Q: The target is a putative hydrolase from Pseudomonadota: MENSRIPGEHFFTTSDNTALFYRHWPTLQPGAKKVIVLFHRGHEHSGRLQHIVDELAMPDTAFYAWDARGHGQTSGPRGYSPSLARSVQDVDEFVRFAASDSQVGWKRWL
The starting design is a 66-residue minibinder: SKRFLVVFIDDKKNGYELDAIDPDGNEMYIKTDKKKGEATLVDANGKQVTIPTKMAIQALRDFANQ

Modelled complex:
């Protein structure tokens, strides 16, 4: 059953109160503390990234991947983000969330 | 240690491109060619090689484990 790891499906709420859908592939090795956060590019979504998780074949690693604003299962006008600054902030907030949720440190931000 | 990685992925018709960034800001870039089974890899020092995709994937695993 290691050919395709099954993700959990969840929502993360941004500082501007927007719910972003994400997939989380838990580590297959209890106690392992390794995380990879995956960001899709335009017109894609986190469901497209399953093959990357499978190809990497890293059972000691948890994966997080979001659906950006207006993509996949995240609500809103298709492809729409209020601004470039909001999009950058979304990335920062999701990375910080993943670090906190997994209890694995990410470099401190100012 | 480097137990956290951020990866930006562009999934294209004939493979994918990814940019991996570790907590110290080191970057690795991989562009796969599905038809050839090869990937172009650029390491954190900008050195570029073309190797079998399987080896590029192992390099990414190694990068995540540093």
């Amino acid at each position: 059953m290691e050919n395709s790891r099954i993700p959990g499906e969840h929502f993360f709420t941004t500082s501007d109160n927007t719910a972003l859908f994400y997939r989380h592939w838990p580590t297959l090795q209890p106690g392992a503390k390794k995380v990879i956060v995956l960001f899709h590019r335009g017109h894609e979504h986190s469901g497209r990234l399953q093959h990357i998780v499978d190809e990497l074949a890293m059972p000691d690693t948890a994966f997080y991947a979001w659906d950006a604003r207006g993509h996949g299962q995240t609500s809103g006008p298709r492809g729409y983000s209020p601004s470039l600054a909001r999009s950058v902030q979304d990335v920062d907030e999701f990375v910080r969330f993943a670090a906190s949720d997994s209890q694995v440190g990410w470099k401190r931000w100012l | 240690s480097k137990r956290f990685l951020v990866v930006f992925i562009d999934d294209k018709k004939n493979g994918y491109e990814l940019d991996a960034i570790d907590p110290d800001g080191n970057e690795m870039y991989i562009k796969t060619d599905k038809k050839k089974g090869e990937a172009t890899l650029v390491d954190a020092n900008g050195k570029q090689v073309t190797i079998p995709t399987k080896m590029a994937i192992q390099a990414l695993r190694d990068f995540a484990n540093q």
How does it sit on the target?

A: All structures and binding outcomes here come from computation, not measurement. The binder's first strand pairs with the target's strand through backbone hydrogen bonds to V35, V37, F39 and R41. Binder F4, V6 and F8 face the target's V91 to W106 region, while L5, V7 and I9 face the other way, toward target I36, L38, L49 and I52. The binder's second strand reaches target H51, I52 and E55, and its helix lies against target E55, L56, M58 and K34. This design is our first reference.

Q: Binder F4 touches target V35, V37, V95, A98, A99, V104 and W106, and I9 touches target L49 and I52. How do F4L and I9V alter recognition?

A: Predicted recognition improves, and this variant becomes the reference. L4 keeps only target V35, V95 and A99, while V9 adds L38. Smaller side chains may let the strands settle together, though neither substitution is tested alone.

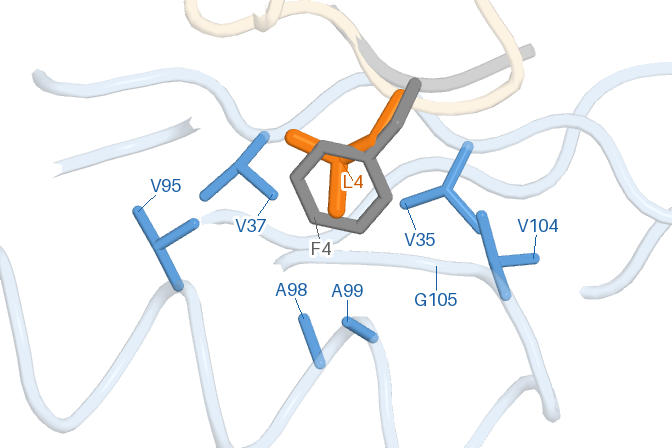
F4L beside target V35, V95 and A99, with the old side chain gray, the new one orange and target residues blue. Only one of the repeated predictions is pictured each time, with dashes for its possible hydrogen bonds; the text follows the consensus of the predictions, so the two can differ.

Q: Binder L5 rests on target I36, and L60 on target L56. Are L5V and L60Y a good or bad idea for binding?

A: A bad idea, as predicted binding drops. Y60 still meets target L56, but V5 loses I36, and binder V9 loses target I52. Valine may be too short at position 5.

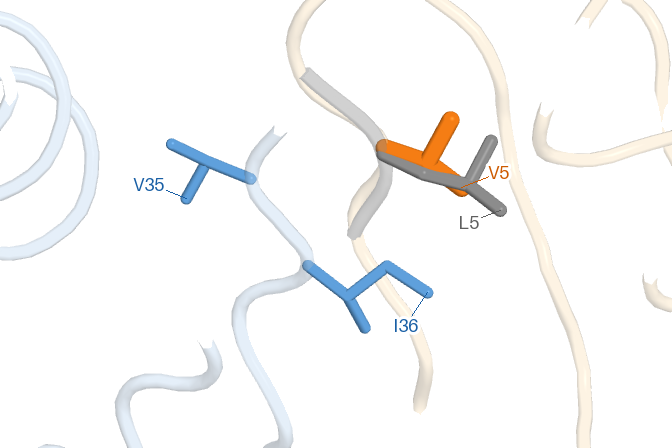
L5V beside target V35 and I36.

Q: Binder D11 forms a salt bridge with target R48 and a hydrogen bond to H51. Does a variant with D11S, plus L60W over target L56, hold on more tightly?

A: Seemingly not; its predicted grip stays similar, so the reference stands. S11 makes backbone hydrogen bonds to target E44 and R48, and W60 reaches I36 as well as L56. The salt bridge looks dispensable, unless these gains mask its loss.

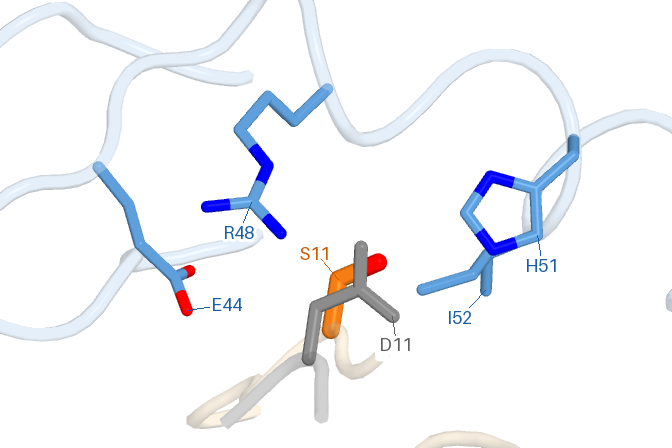
D11S among target E44, R48 and H51.

Q: Binder D24 has no steady contact, and N65 hydrogen-bonds to target K34. Determine whether binding rises after D24W and N65E.

A: No, it stays flat in the prediction. W24 only grazes target W109. E65 forms a salt bridge with target K34 but lies near the negative D60, so attraction and repulsion may cancel.

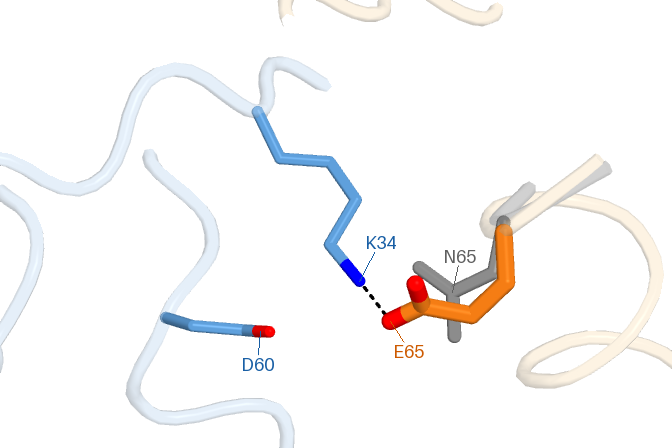
N65E with target K34 and D60.

Q: Binder P23 just brushes target W109, and N45 has no lasting contact. How would you characterise the impact of P23A and N45D on the bound state?

A: The modelled bound state is essentially unaltered. A23 rests on target W106, while D45 stays clear of the interface. Neither is kept.

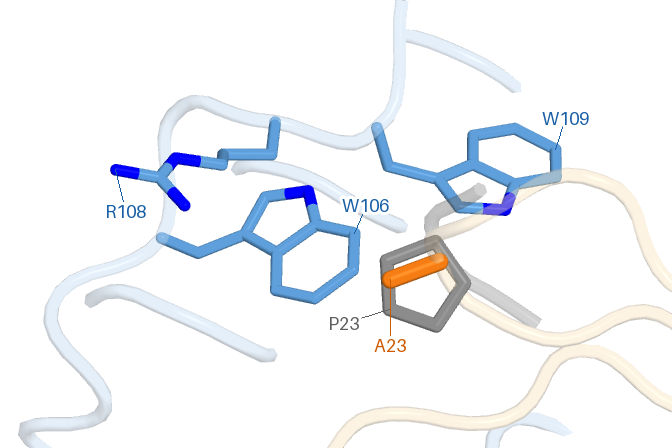
P23A near target W106 and W109.

Q: Binder D11 still pairs with target R48 and H51, and I57 touches target E55 and L56. What do D11L and I57L do to recognition?

A: Predicted recognition improves, giving a new reference. L11 lies against target E44, R48 and L49, while L57 keeps only E55. Charged side chains have hydrocarbon stems, and covering those may be worth more than the salt bridge, although I57L could also contribute.

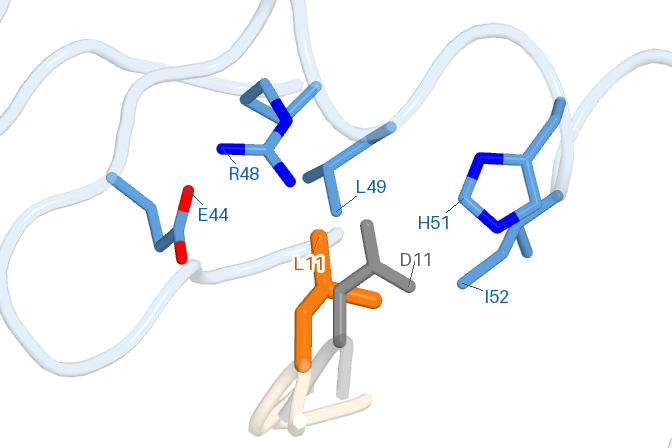
D11L among target E44, R48, L49 and H51.

Q: Binder V7 sits against target I36 and L38, and L57 against target E55. V7L with L57K: good idea or bad?

A: Bad; predicted binding drops sharply, and no reliable bound arrangement emerges. Leucine might crowd the middle of the strand pairing, or lysine might disturb the helix, but there are no contacts to judge by.

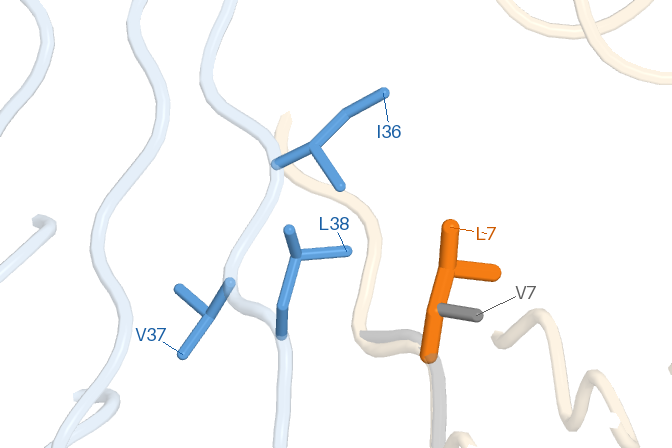
V7L beside target I36, V37 and L38.

Q: Binder L11 covers target E44, R48 and L49, and N65 bonds to target K34. Do L11Q and N65D tighten the hold?

A: Seemingly not; the computed grip is similar. Q11 still lies along target E44 and R48 and hydrogen-bonds to E44, H51 and the R48 backbone, perhaps offsetting the lost L49 contact. D65 pairs with target K34 but sits close to D60.

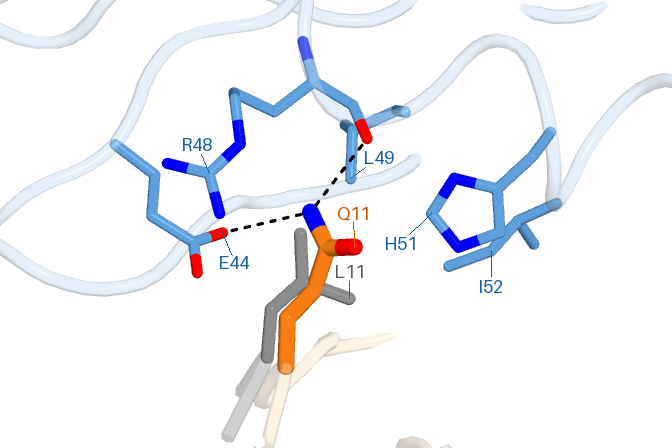
L11Q among target E44, R48 and H51.

Q: Binder K2 skims target K34. R61 hydrogen-bonds to the backbone of target E55 and L56 and leans on M58. Does binding rise after K2R and R61L?

A: No, it is predicted to fall steeply. R2 has no steady contact, L61 keeps only target M58, and binder L60 loses target L56. Arginine probably anchors the binder by donating hydrogen bonds to carbonyls at the end of the target's helix, which leucine's side chain cannot do.

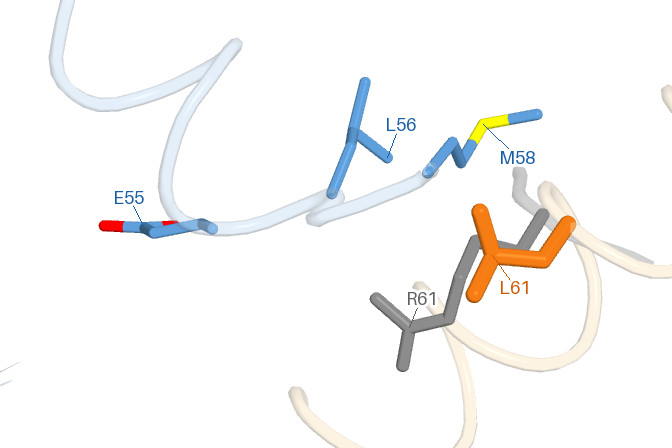
R61L beside target E55, L56 and M58.

Q: Binder R3 makes a backbone bond to target V35 and touches V104, while D10 rests on target R41. How do R3I and D10L affect the bound state?

A: Its predicted stability is unaltered. I3 keeps both contacts and adds target G105, and L10 still meets R41. Neither charge seems essential.

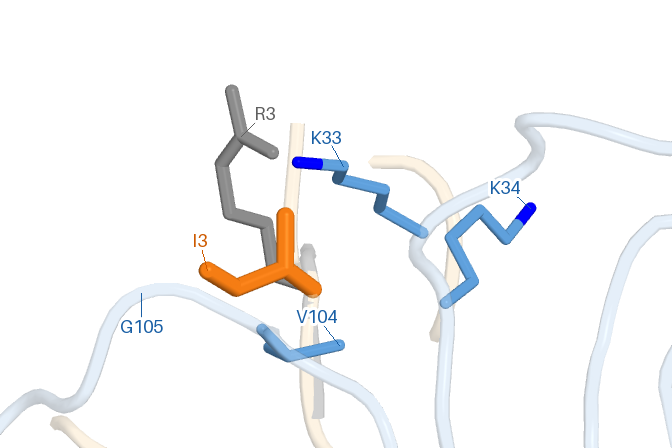
R3I near target V104 and G105.

Q: Binder R3 remains by target V35 and V104, and L18 touches target I52. How do R3Q and L18M change recognition?

A: Predicted recognition is unchanged, and so is the reference. Q3 keeps its contacts and bonds to the backbone of target G105, while M18 only grazes I52. Position 3 probably contributes mainly through its backbone.

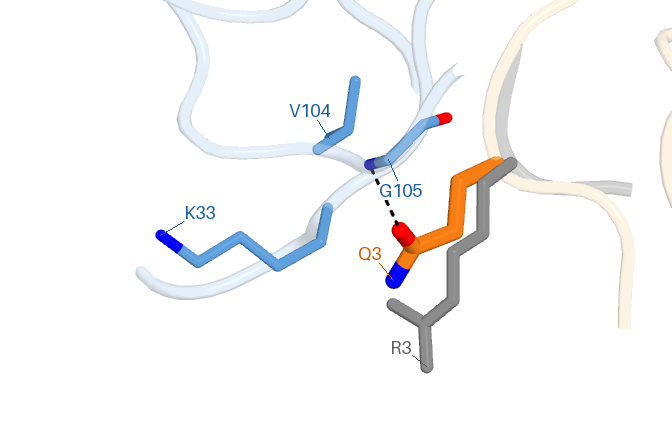
R3Q near target V104 and G105.

Q: Binder D10 touches target R41, A20 has no steady partner, P23 brushes target W109, and N65 bonds to target K34. Are D10T, A20V, P23Q and N65D a good idea?

A: Yes, predicted affinity rises, and all four enter the reference. T10 only skims target R41, which now forms a salt bridge with binder D19. V20 makes no steady contact, Q23 rests on target W106, and D65 pairs with K34, near D60. Removing D10 may free the target's arginine for D19, but the credit cannot be divided.

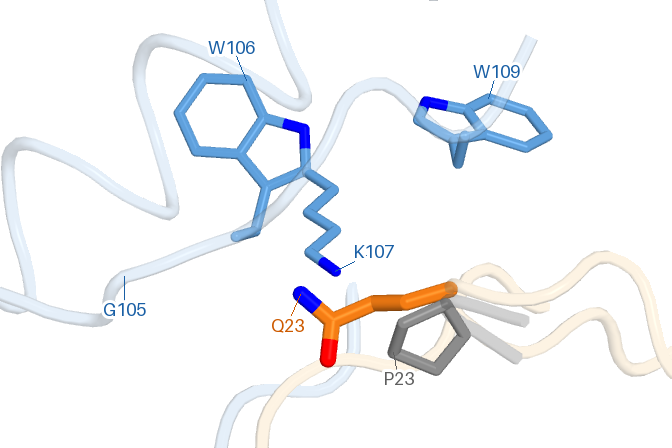
P23Q beside target W106 and W109.

Q: Binder V6 touches target F39, V95 and W109, and V9 touches target L38, L49 and I52. Does the V6A, V9I variant grip more tightly?

A: Seemingly not; its modelled grip is much the same. I9 keeps valine's contacts, while A6 retains only target W109. Binder F8 gains target V91, possibly compensating, and Q23 loses target W106.

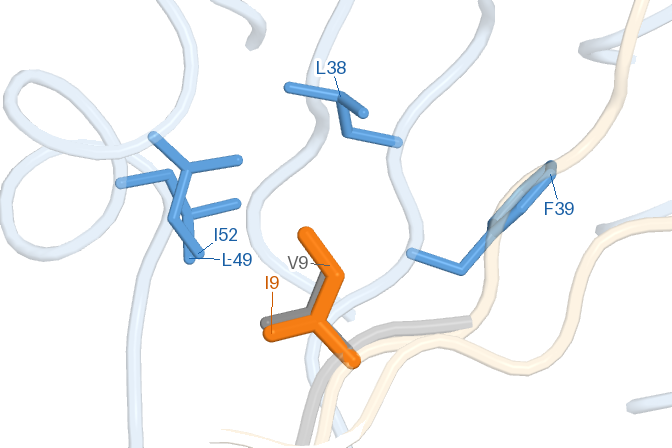
V9I among target L38, L49 and I52.

Q: Binder F8 lies on target F39 and R41, and V9 on target L38, L49 and I52. Determine whether binding rises after F8M and V9W.

A: No, predicted binding falls. M8 keeps the same partners. W9 loses target L38 and spreads to H40, E44 and R48, while binder L11 and L18 lose contacts. Tryptophan probably displaces its neighbours.

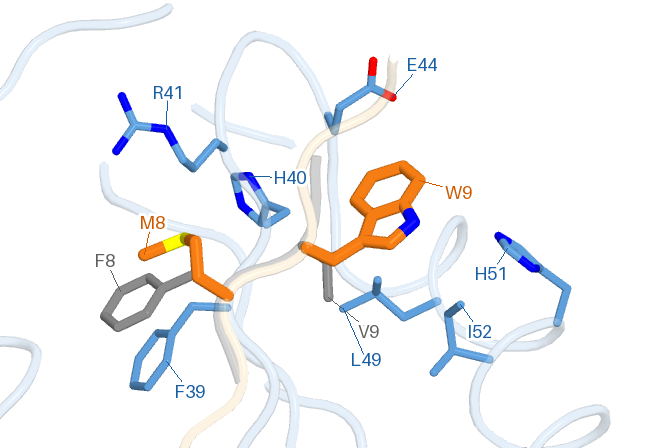
V9W and F8M with target F39, R41, E44, L49 and I52.

Q: Binder L5 pairs with target V35 and V37, F8 touches F39 and R41, V9 meets L38, L49 and I52, and R61 bonds to the E55 and L56 backbone. What is the impact of L5P, F8Y, V9Y and R61M?

A: The predicted bound state is greatly destabilised, with no dependable placement of the binder. Proline lacks the backbone NH needed for pairing, tyrosine may crowd position 9, and methionine cannot replace arginine's hydrogen bonds. Any of these could be responsible.

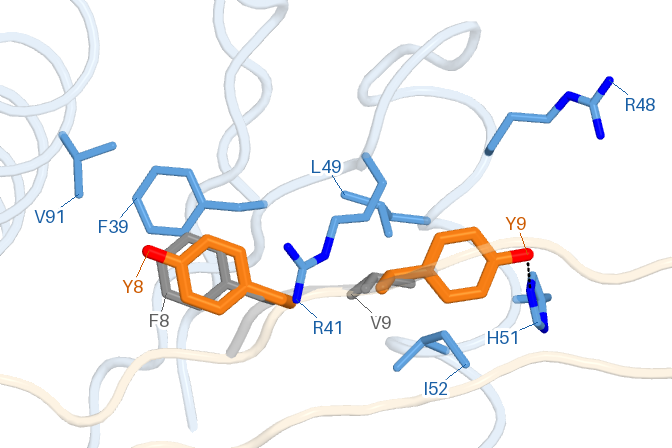
V9Y and F8Y with target F39, R41, L49 and I52.

Q: Binder Y16 covers target H51 and I52 and hydrogen-bonds to E55, while D19 pairs with target R41. How do Y16G and D19V alter recognition?

A: Predicted recognition worsens greatly. Neither new residue holds a contact, and binder V7, V9 and L11 each lose a hydrophobic partner. The second strand probably braces the first, and glycine may also weaken the binder's own sheet.

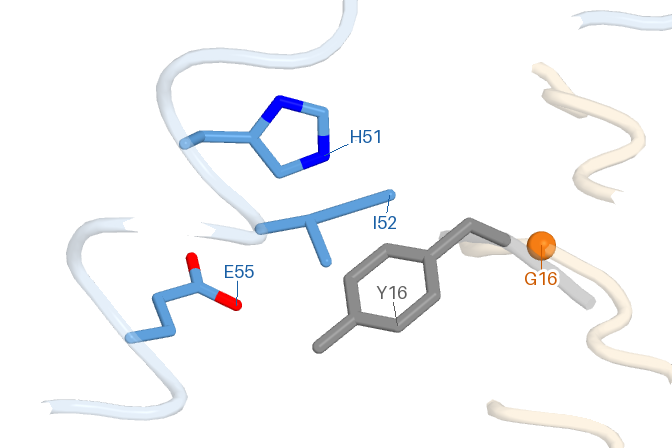
Y16G beside target H51, I52 and E55.

Q: Binder R3 meets target V35 and V104, and L11 meets target E44, R48 and L49. R3L with L11I: good idea or bad?

A: Neither, really; predicted binding holds steady. L3 keeps the same contacts, and I11 loses only target R48. Both positions appear to allow some variety.

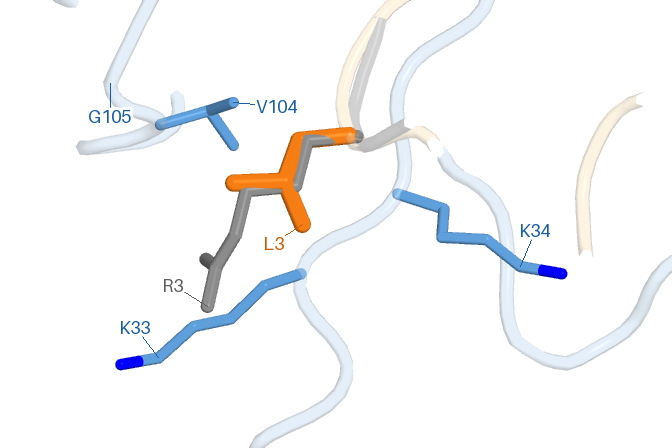
R3L near target K34 and V104.

Q: Binder V9 touches target L38, L49 and I52, L11 covers E44, R48 and L49, R61 bonds to the E55 and L56 backbone, and D65 pairs with K34. Do V9I, L11D, R61K and D65N give a tighter hold?

A: Seemingly not; the predicted grip loosens greatly. I9 keeps its contacts, but D11 loses the packing and sits near the like-charged target E44. K61 bonds to target L56 but no longer E55, and N65 trades the salt bridge for a hydrogen bond. Positions 11 and 61 are the likeliest causes.

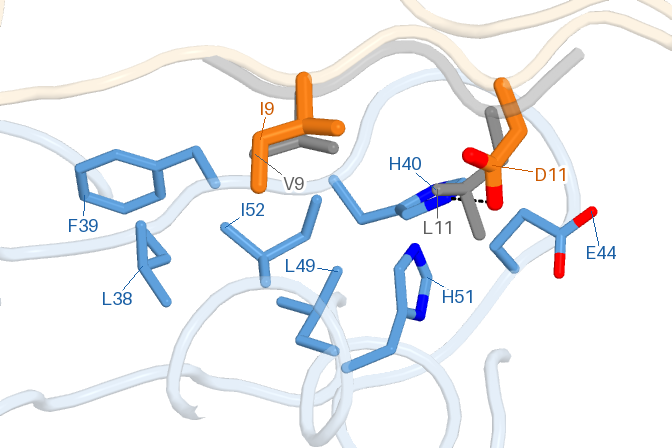
V9I and L11D with target L38, E44, L49 and I52.

Q: Binder S1 has no steady contact, and R61 bonds to the backbone of target E55 and L56. Does binding rise after S1Q and R61Y?

A: No, it falls in the prediction. Q1 stays uninvolved. Y61 touches target M58 and hydrogen-bonds to K34 and D60, which apparently does not make up for the lost backbone bonds.

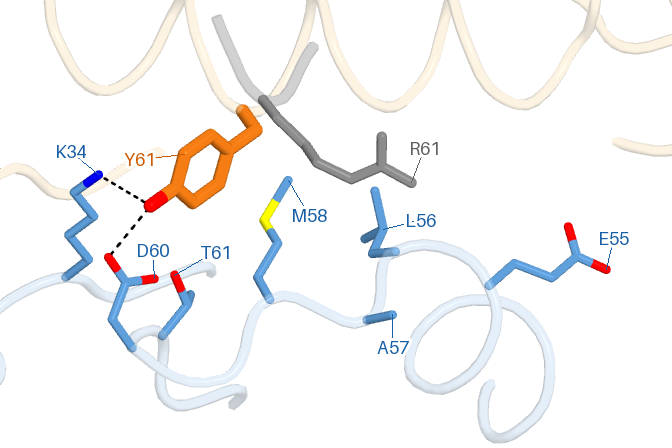
R61Y with target K34, E55, L56, M58 and D60.

Q: Which design is best overall?

A: The reference carrying F4L, I9V, D10T, D11L, A20V, P23Q, I57L and N65D. It is predicted to bind far better than the start, with a confidently modelled interface.
Its sequence is: SKRLLVVFVTLKKNGYELDVIDQDGNEMYIKTDKKKGEATLVDANGKQVTIPTKMALQALRDFADQ

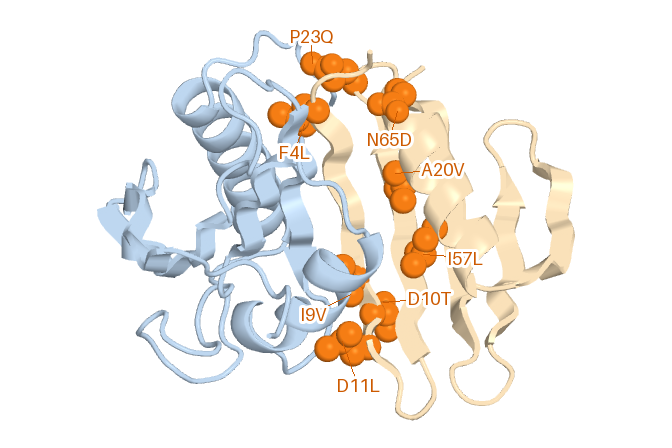
The final complex, with the target pale blue, the binder pale orange and side chains that differ from the start as orange spheres.

Q: What does this target want from a binder?

A: The predictions favor an unbroken strand pairing with target V35 to R41, lined with modest hydrophobic side chains: leucine at binder positions 4 and 5, valine at 7, and valine or isoleucine at 9. At 11 they favor an uncharged residue that can lie along target E44 and R48, with leucine, isoleucine and glutamine faring similarly.

They also favor binder Y16 over target H51 and I52, D19 paired with target R41, and R61 bonding to the backbone of target E55 and L56. Every variant replacing that arginine fares worse. Position 3 is permissive, and an acid at 65 shows no clear benefit of its own.

They weigh against proline in the pairing strand, a shorter residue at 5, a larger one at 7, aromatic bulk at 9, a negative charge at 11 and stripping the second strand's contacts. Because substitutions always come in groups, each of these preferences is an inference.